Side-chain swaps in an antibody Fv modelled against a Cro/CI family regulator

The starting design was an antibody Fv seated on helices and adjoining loops of a Cro/CI family transcriptional regulator from Gammaproteobacteria.

Target sequence: MNTKQLKRAIFLAGGQTNLAKQVGLSQPYIWNWLNRDRCVPAEFVIPVCKATDWEVTPNQLRPDIYPNQSDGIPTKKSGKAA

Starting Fv: VH: QVQLVQSGAEVKKPGSSVKVSCKASGGSISNLAISWVRQAPGQGLEWMGWILRVLDSANYAQKFQGRVIITADESSNTAYMELNSLKSEDTAVYYCAKAYDFSDSNLLLSTTFAFDIWGQGTMVTVSS VL: DIVLTQTPLSLPVSLGDQASISCRSSQSLVNANGNTRLHWYLQKPGQSPKLLIYKVSNRYSGVPDRFSGSGSGTDFTLKISRVEAEDLGVYFCSQVGKNNRTTFGAGTKLELK

Backbone model:
């Protein structure tokens, strides 16, 4: 896995602690993804991307799971309710 | 300590482009989150965008999206801001500034994104 | 877009006065972790801006303790307990939002009466 996109997501979120809170975890989980696992677990890919307002995409974090550039991205992200 | 030194003043015609440079010393430009901020005469500060070269990441204020290109060149240790399709209202002093306490060594634990080091500013005058 | 409104736009003082500058945001600035990235800068005539206060209340290195910041939510204040000549200039607040997008207030000019 390329950890550059995870670092980018952390930077965009304002740090590891802030990203962790946005995905419902504590900071040590983010540290472990970055330094130990060197990947984002599949179930947290979408939450992390959402935390960056989709500046970081699922394809960028896990191309093995999301092989196409638009995979996992909502067709209307704020089209909520609709 | 990091220092940022900018290129000299420029006079431009409407419709042309300007590219302002911001040379870093005391640190690698690739590891600095560099923002560009402008100030029209007698006016306030207006953020234009940032670049972080080590993460190949940039972001632009919506007002400048499509007109501004912010880049950084590691070999010259220099960041650049290019503004296209200039108008008289683009007459301003352009500053580069770096984000406070960002470090890859702290693994992005916290960023304030306050601007602690500023370049001296570059006056760009757009006149017909 | 978050708008920061500073009041007053001009603040005439005598040296030794207490000064108070307000910054109000159009939206609450509390982020997901409860931190608020609201910063204050001073720009002296002919100079680049300088960082004074970061994250509401933290003084940057070398900033005298006569400067203090406070506030939460939408309302923030910079206070100077005893104005000195080197404090004159324009004060800007700024906020940092999603994806590190930054906006500034219009500025408050601190000037002698």
């Amino acid at each position: 896995m390329n950890t550059k996109q995870l670092k980018r997501a952390i930077f965009l979120a304002g740090g590891q602690t802030n990203l962790a809170k946005q995905v419902g975890l504590s900071q040590p989980y983010i540290w472990n993804w970055l330094n130990r696992d060197r990947c984002v677990p599949a179930e947290f890919v979408i939450p992390v991307c959402k935390a960056t307002d989709w500046e970081v995409t699922p394809n960028q974090l896990r191309p093995d799971i999301y092989p196409n550039q638009s995979d996992g991205i909502p067709t209307k992200k704020s089209g909520k309710a609709a | 300590q990091v220092q940022l030194v900018q290129s000299g003043a420029e006079v431009k015609k409407p419709g042309s482009s300007v590219k302002v440079s911001c040379k870093a010393s005391g640190g690698s430009i690739s590891n600095l989150a560099i923002s560009w901020v402008r100030q029209a005469p007698g006016q306030g500060l207006e953020w234009m965008g940032w670049i972080l070269r080590v993460l190949d990441s940039a972001n632009y204020a919506q007002k400048f999206q499509g007109r501004v290109i912010i880049t950084a060149d590691e070999s010259s240790n220099t960041a650049y801001m290019e503004l296209n399709s200039l108008k008289s209202e683009d007459t301003a002093v352009y500053y580069c500034a770096k984000a406070y306490d960002f470090s890859d060594s702290n693994l992005l634990l916290s960023t304030t994104f306050a601007f602690d080091i500023w370049g001296q500013g570059t006056m760009v005058t757009v006149s017909s | 877009d978050i708008v920061l409104t500073q009041t007053p736009l001009s603040l005439p003082v005598s040296l030794g006065d207490q000064a108070s500058i307000s910054c109000r945001s159009s939206q609450s600035l509390v982020n997901a972790n409860g931190n608020t990235r609201l910063h204050w800068y001073l720009q002296k005539p002919g100079q680049s801006p300088k960082l004074l206060i970061y994250k509401v209340s933290n003084r940057y290195s070398g900033v005298p303790d006569r400067f203090s910041g406070s506030g939460s939510g939408t309302d923030f204040t910079l206070k100077i307990s005893r104005v000195e000549a080197e404090d004159l200039g324009v004060y800007f607040c700024s906020q940092v939002g999603k994806n590190n997008r930054t906006t500034f207030g219009a500025g408050t000019k601190l000037e002698l009466k």

All structures and outcomes were computed, and no measurement of affinity supports them. Binder residues carry H: or L: for the heavy or light chain and are numbered sequentially along it; unprefixed residues belong to the target.

H:Ala33, H:Trp50, H:Leu52, H:Phe102, H:Leu108 and H:Phe113 surrounded Phe11. CDR-H2 also met Lys4, Lys7 and Arg8, while the CDR-H3 backbone hydrogen-bonded to Gly14 and Gln16. The light chain touched Asn18 through CDR-L1, and Phe11, Leu12 and Thr52 through CDR-L3. Each variant was built from and compared with the incumbent, the best design up to that point.

H:L55G caused a large decrease in predicted affinity. The CDR-H2 leucine had packed against Lys7, and the variant could not be placed reliably on the target. Glycine probably both removed that nonpolar contact and loosened the loop.

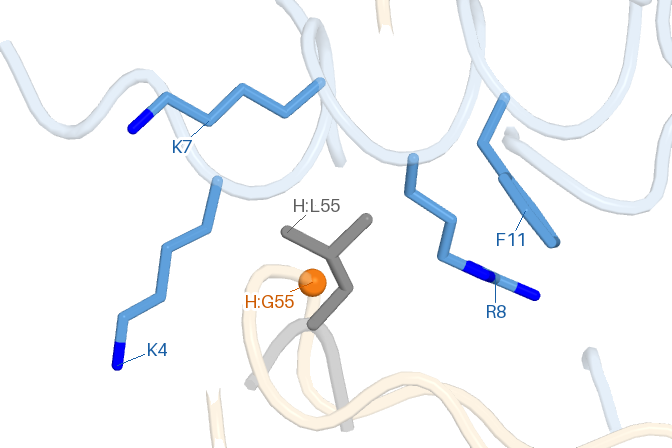
H:L55G near Lys4, Lys7, Arg8 and Phe11, with the old side chain gray, the new one orange and target residues blue. Each close-up shows one of several predicted models, with close polar atoms joined by dashes; the discussion ignores those that don't recur across predictions.

H:D56G + H:S57N ranked far lower, with no dependable binding geometry. H:Asp56 had formed a salt bridge with Lys4, and H:Ser57 had hydrogen-bonded to Arg8. Losing an acid beside this basic patch was a plausible cause, but the swaps were not separated.

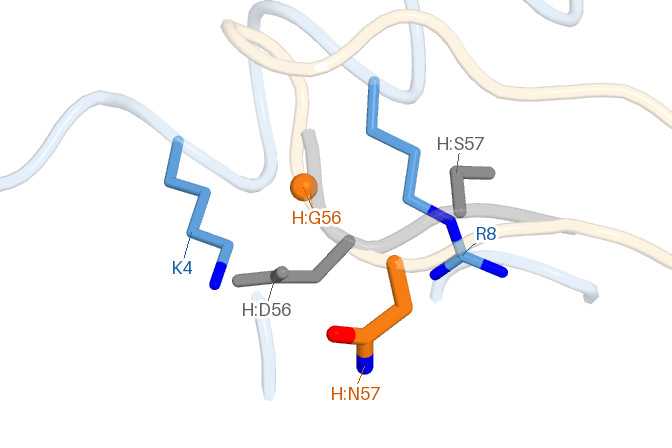
H:D56G + H:S57N beside Lys4 and Arg8.

H:S105E increased predicted affinity and became the incumbent. Neither serine nor glutamate at this CDR-H3 position touched the target consistently, so the contacts did not explain the gain.

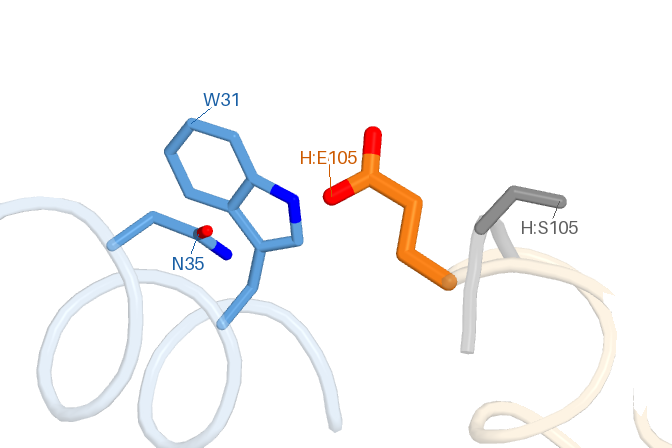
H:S105E with Trp31 and Asn35.

For H:A33P + H:L109I + L:N33R, the predicted effect was strongly negative, and the placement became uncertain. The original residues had contacted Phe11 (H:Ala33), Gln16 and Thr17 (H:Leu109), and Thr17 and Asn18 (L:Asn33). Proline and isoleucine constrain the backbone and arginine adds bulk and charge, so any of them could have contributed.

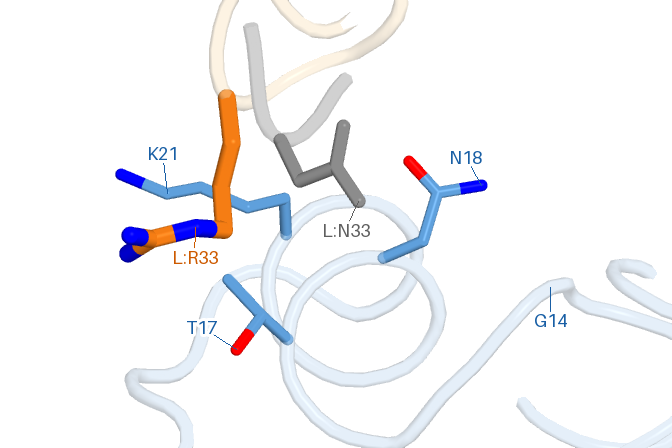
L:N33R, laid onto the earlier design's pose, near Gly14, Thr17, Asn18 and Lys21.

H:E105M + H:L109M + L:N99L ranked higher and was carried forward. H:Met105 packed against Lys7, where glutamate had made no lasting contact. H:Met109 kept the backbone hydrogen bonds to Gln16 and Thr17 and reached Gln27. L:Leu99 preserved the backbone bond to Leu12 and traded a hydrogen bond to Thr52 for packing against Thr52 and Glu55. Broader nonpolar contact probably helped, though no single swap could be credited.

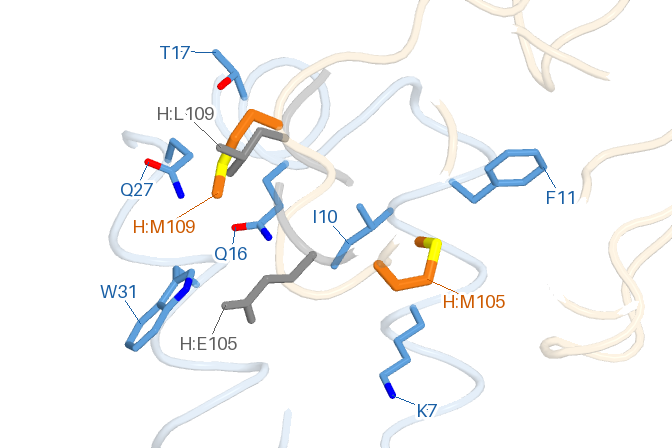
H:L109M + H:E105M among Lys7, Ile10, Phe11, Gln16, Thr17, Gln27 and Trp31.

H:M109Y left predicted affinity essentially unchanged and was not retained. Tyrosine only grazed Gly15, Gln16 and Thr17, without methionine's backbone bonds or packing. The contacts did not show why that loss was tolerated.

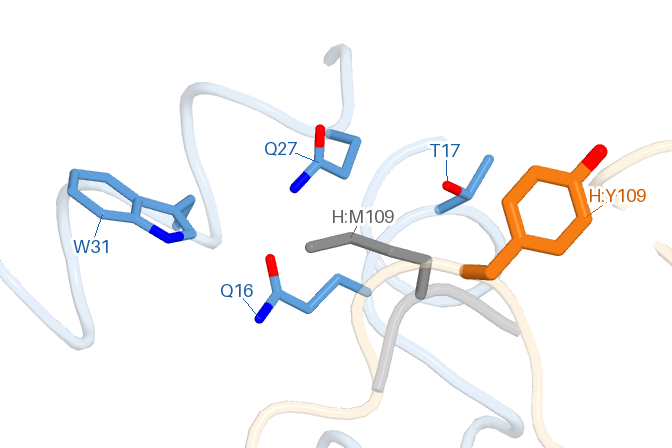
H:M109Y near Gln16, Thr17, Gln27 and Trp31.

Predicted affinity decreased with H:A33L + H:L52F + H:S110K. The enlarged residues at H:33 and H:52 both packed against Phe11, while H:Lys110 lost serine's light touch on Gly14 and Gly15. H:Leu108 gained Gln16 and L:Ala32 gained Lys21, but H:Met109 let go of Gln16 and Gln27. Added bulk may have displaced CDR-H3.

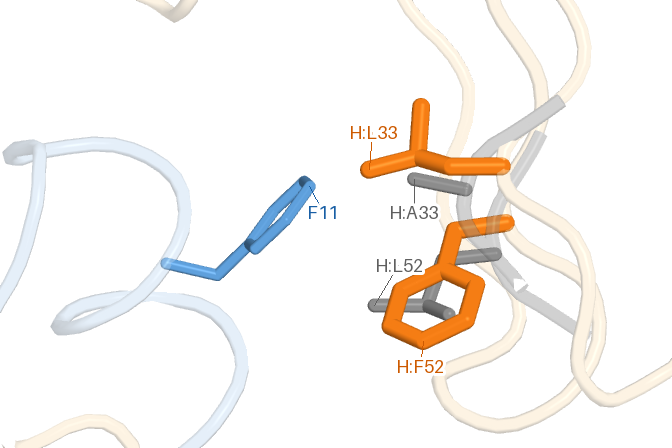
H:L52F + H:A33L around Phe11.

L:L99Y ranked far lower. Tyrosine still packed against Leu12 and Thr52, but touched Asp53 instead of Glu55 and lost the backbone bond to Leu12. As the only swap, it suggested that a rigid ring fitted this site less well than leucine.

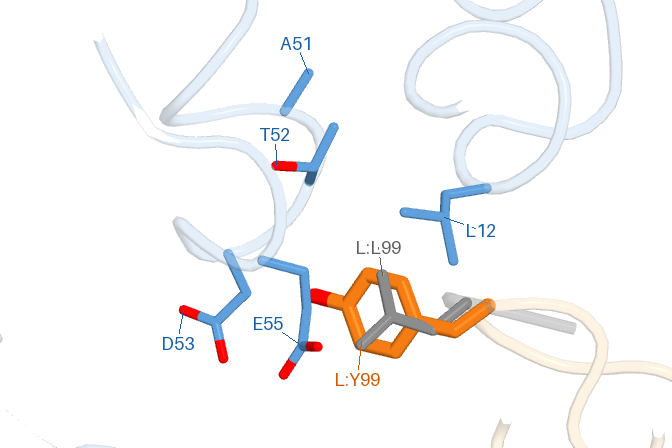
L:L99Y beside Leu12, Ala51, Thr52, Asp53 and Glu55.

H:L108T + H:F113H + L:N33S had a negative predicted effect. H:Thr108 lost leucine's packing on Phe11 and its backbone bond to Gln16, whereas H:His113 and L:Ser33 kept their predecessors' contacts. The Fv shifted, bringing H:Tyr100 onto Phe11 and pulling H:Met109 off Gln16 and Gln27. A more polar pocket probably suited Phe11 less well.

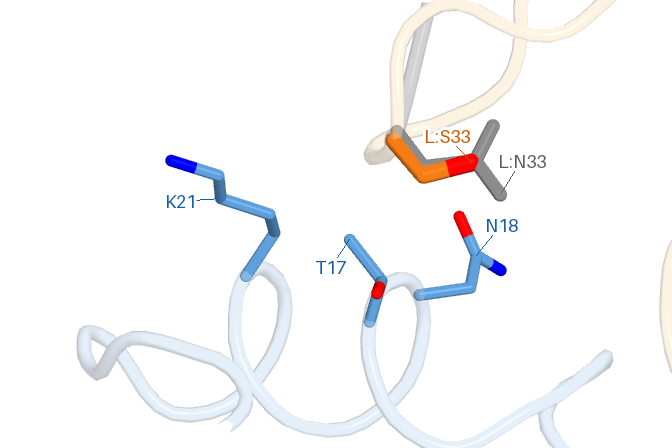
L:N33S near Thr17, Asn18 and Lys21.

With H:L52I + L:N31V + L:L99F, predicted affinity decreased sharply. H:Ile52 stayed on Phe11, and L:Val31 remained marginal at Asn18. L:Phe99 behaved like the tyrosine, losing the Leu12 backbone bond and exchanging Glu55 for Asp53. H:Met109 also released Gln16 and Gln27, despite new packing elsewhere on Asn18 and Phe11. The ring was a likely contributor.

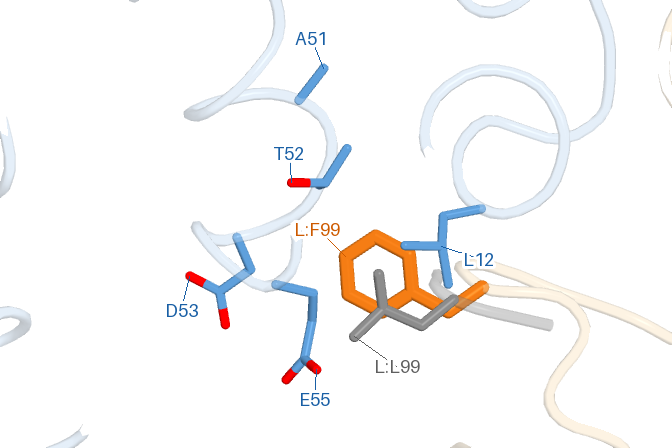
L:L99F with Leu12, Ala51, Thr52, Asp53 and Glu55.

L:A32T ranked about level with the incumbent, which stayed. Alanine had bonded to Asn18 through its backbone; threonine hydrogen-bonded to Asn18 and Lys21 and packed against Lys21 and Gln22. However, L:Asn33 stopped packing on Asn18, and L:Leu99 lost its Leu12 backbone bond and Glu55 contact. Gains and losses apparently cancelled.

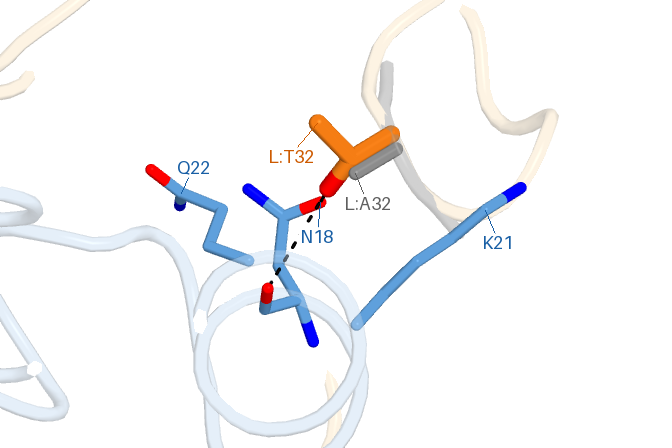
L:A32T beside Asn18, Lys21 and Gln22.

The predicted effect of H:T111N + L:N31G + L:L99H was large and negative. H:Asn111 still touched Gly14 but lacked threonine's hydrogen bonds to it, and L:Gly31 remained peripheral. L:His99 kept the Leu12 backbone bond and bonded to Thr52, but lost Glu55. Either weaker anchoring at Gly14 or another ring at L:99 could have been responsible.

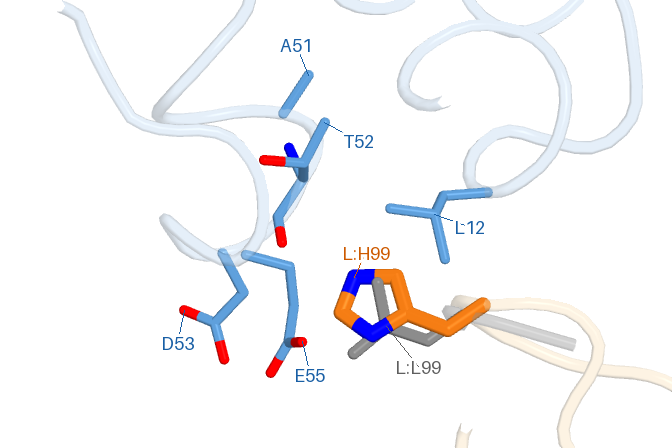
L:L99H near Leu12, Ala51, Thr52, Asp53 and Glu55.

H:L108V + L:N31Y + L:L99D also ranked far lower. The shorter H:Val108 kept its backbone bond to Gln16 but no longer reached Phe11. L:Tyr31 made no lasting contact, and its neighbours lost their backbone bonds to Asn18. L:Asp99 merely brushed Leu12, perhaps because nearby Asp53 and Glu55 repelled it.

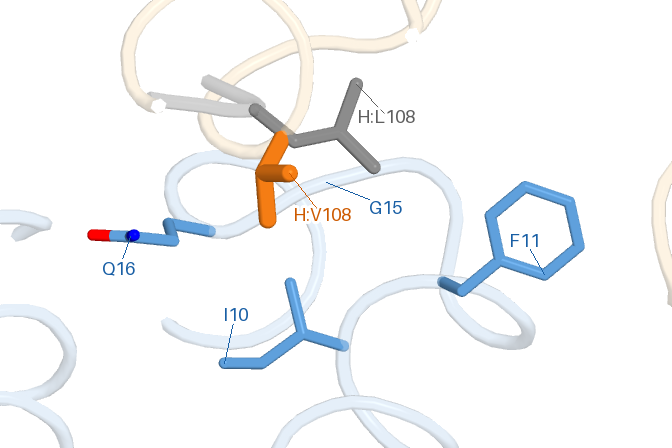
H:L108V with Ile10, Phe11, Gly15 and Gln16.

H:L107S + L:A32L was neutral for predicted affinity and was not kept. H:Leu107 had only skimmed Gln16, so serine gave up little. L:Leu32 retained the backbone bond to Asn18 and added packing on Lys21 and Gln22, while H:Thr111 lost a hydrogen bond to Gly14. Extra contact at this edge again brought no net gain.

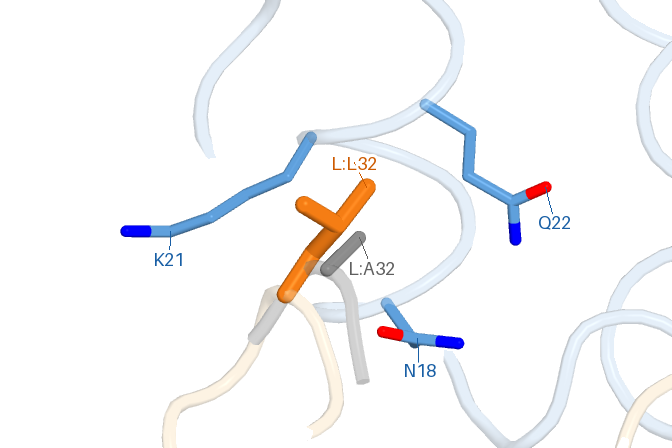
L:A32L beside Asn18, Lys21 and Gln22.

H:L55R greatly decreased predicted affinity and left no reliable placement. Leucine had packed against Lys7 and Phe11, and arginine put a positive charge beside a basic helix. Together with the glycine result, this suggested a need for an uncharged side chain large enough to pack there.

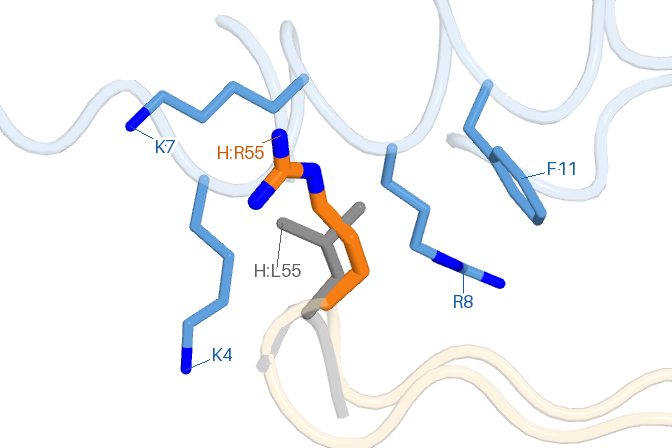
H:L55R, laid onto the earlier design's pose, near Lys4, Lys7, Arg8 and Phe11.

H:N59K + L:N31S + L:A32Q ranked lower. H:Lys59 turned a faint contact with Glu55 into a salt bridge, and L:Ser31 bonded to Lys21. L:Gln32 packed on Asn18, but both it and L:Asn33 lost their backbone bonds to that residue, and L:Asn33 lost its packing there too. The new polar contacts apparently did not compensate.

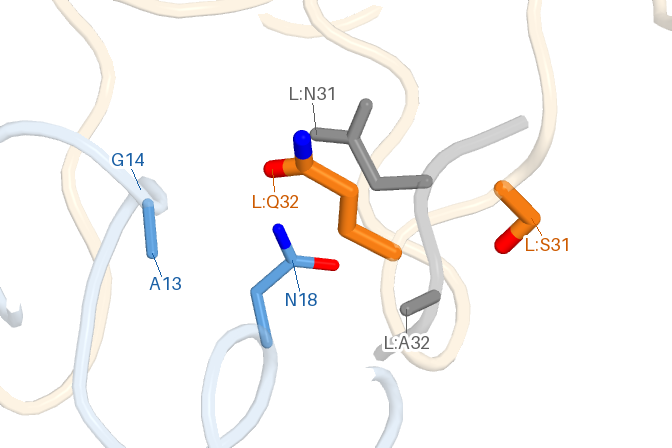
L:A32Q + L:N31S near Ala13, Gly14 and Asn18, with the old binder laid onto the new pose.

H:M109Y + H:T111V increased predicted affinity and replaced the incumbent. This time H:Tyr109 kept methionine's backbone bonds and packing, added a bond to Thr17 and reached Trp31. H:Val111 gave up threonine's side-chain bond to Gly14, kept the backbone bond and gained packing on Phe11. Because tyrosine alone had been neutral, valine made the difference in this pairing, perhaps by seating the loop so that the ring could engage. Valine alone was not tested.

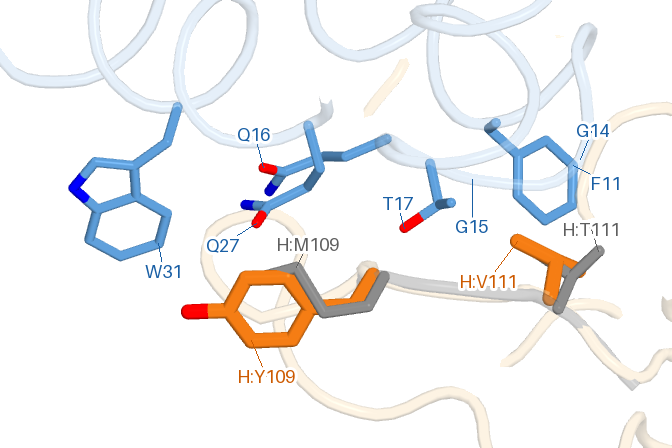
H:M109Y + H:T111V among Phe11, Gly14, Gly15, Gln16, Thr17, Gln27 and Trp31.

This variant was the best overall and ranked far higher than the start, with a confidently modelled interface. Its net changes were H:S105M + H:L109Y + H:T111V + L:N99L.

Final Fv: VH: QVQLVQSGAEVKKPGSSVKVSCKASGGSISNLAISWVRQAPGQGLEWMGWILRVLDSANYAQKFQGRVIITADESSNTAYMELNSLKSEDTAVYYCAKAYDFSDMNLLYSVTFAFDIWGQGTMVTVSS VL: DIVLTQTPLSLPVSLGDQASISCRSSQSLVNANGNTRLHWYLQKPGQSPKLLIYKVSNRYSGVPDRFSGSGSGTDFTLKISRVEAEDLGVYFCSQVGKLNRTTFGAGTKLELK

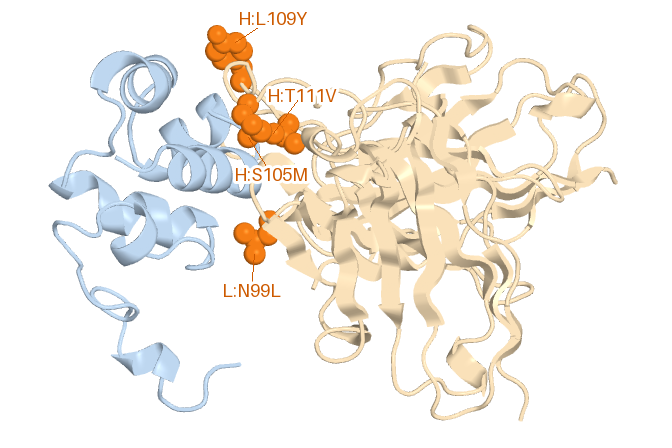
The final complex, with the target pale blue, the binder pale orange and side chains that differ from the start shown as orange spheres.

Overall, the predictions favored a nonpolar enclosure for Phe11, built from H:Ala33, H:Trp50, H:Leu52, H:Phe102, H:Leu108, H:Val111 and H:Phe113. On the basic face of that helix, they favored leucine at H:55 against Lys7, with H:Met105 alongside, and retention of H:Asp56 and H:Ser57 opposite Lys4 and Arg8. The preferred CDR-H3 paired its backbone with Gly14, Gln16 and Thr17, and carried tyrosine at H:109 together with valine at H:111. In the light chain, the preferred arrangement was leucine at L:99 against Leu12 and Thr52, with CDR-L1 backbone bonds to Asn18 intact.

The predictions argued against glycine or arginine at H:55 and tyrosine at L:99. On the weaker evidence of combined swaps, they also disfavored other rings or an acid at L:99, shorter side chains at H:108, and added bulk or polarity around Phe11. Extra contacts from L:32 to Lys21 and Gln22 offered no predicted advantage.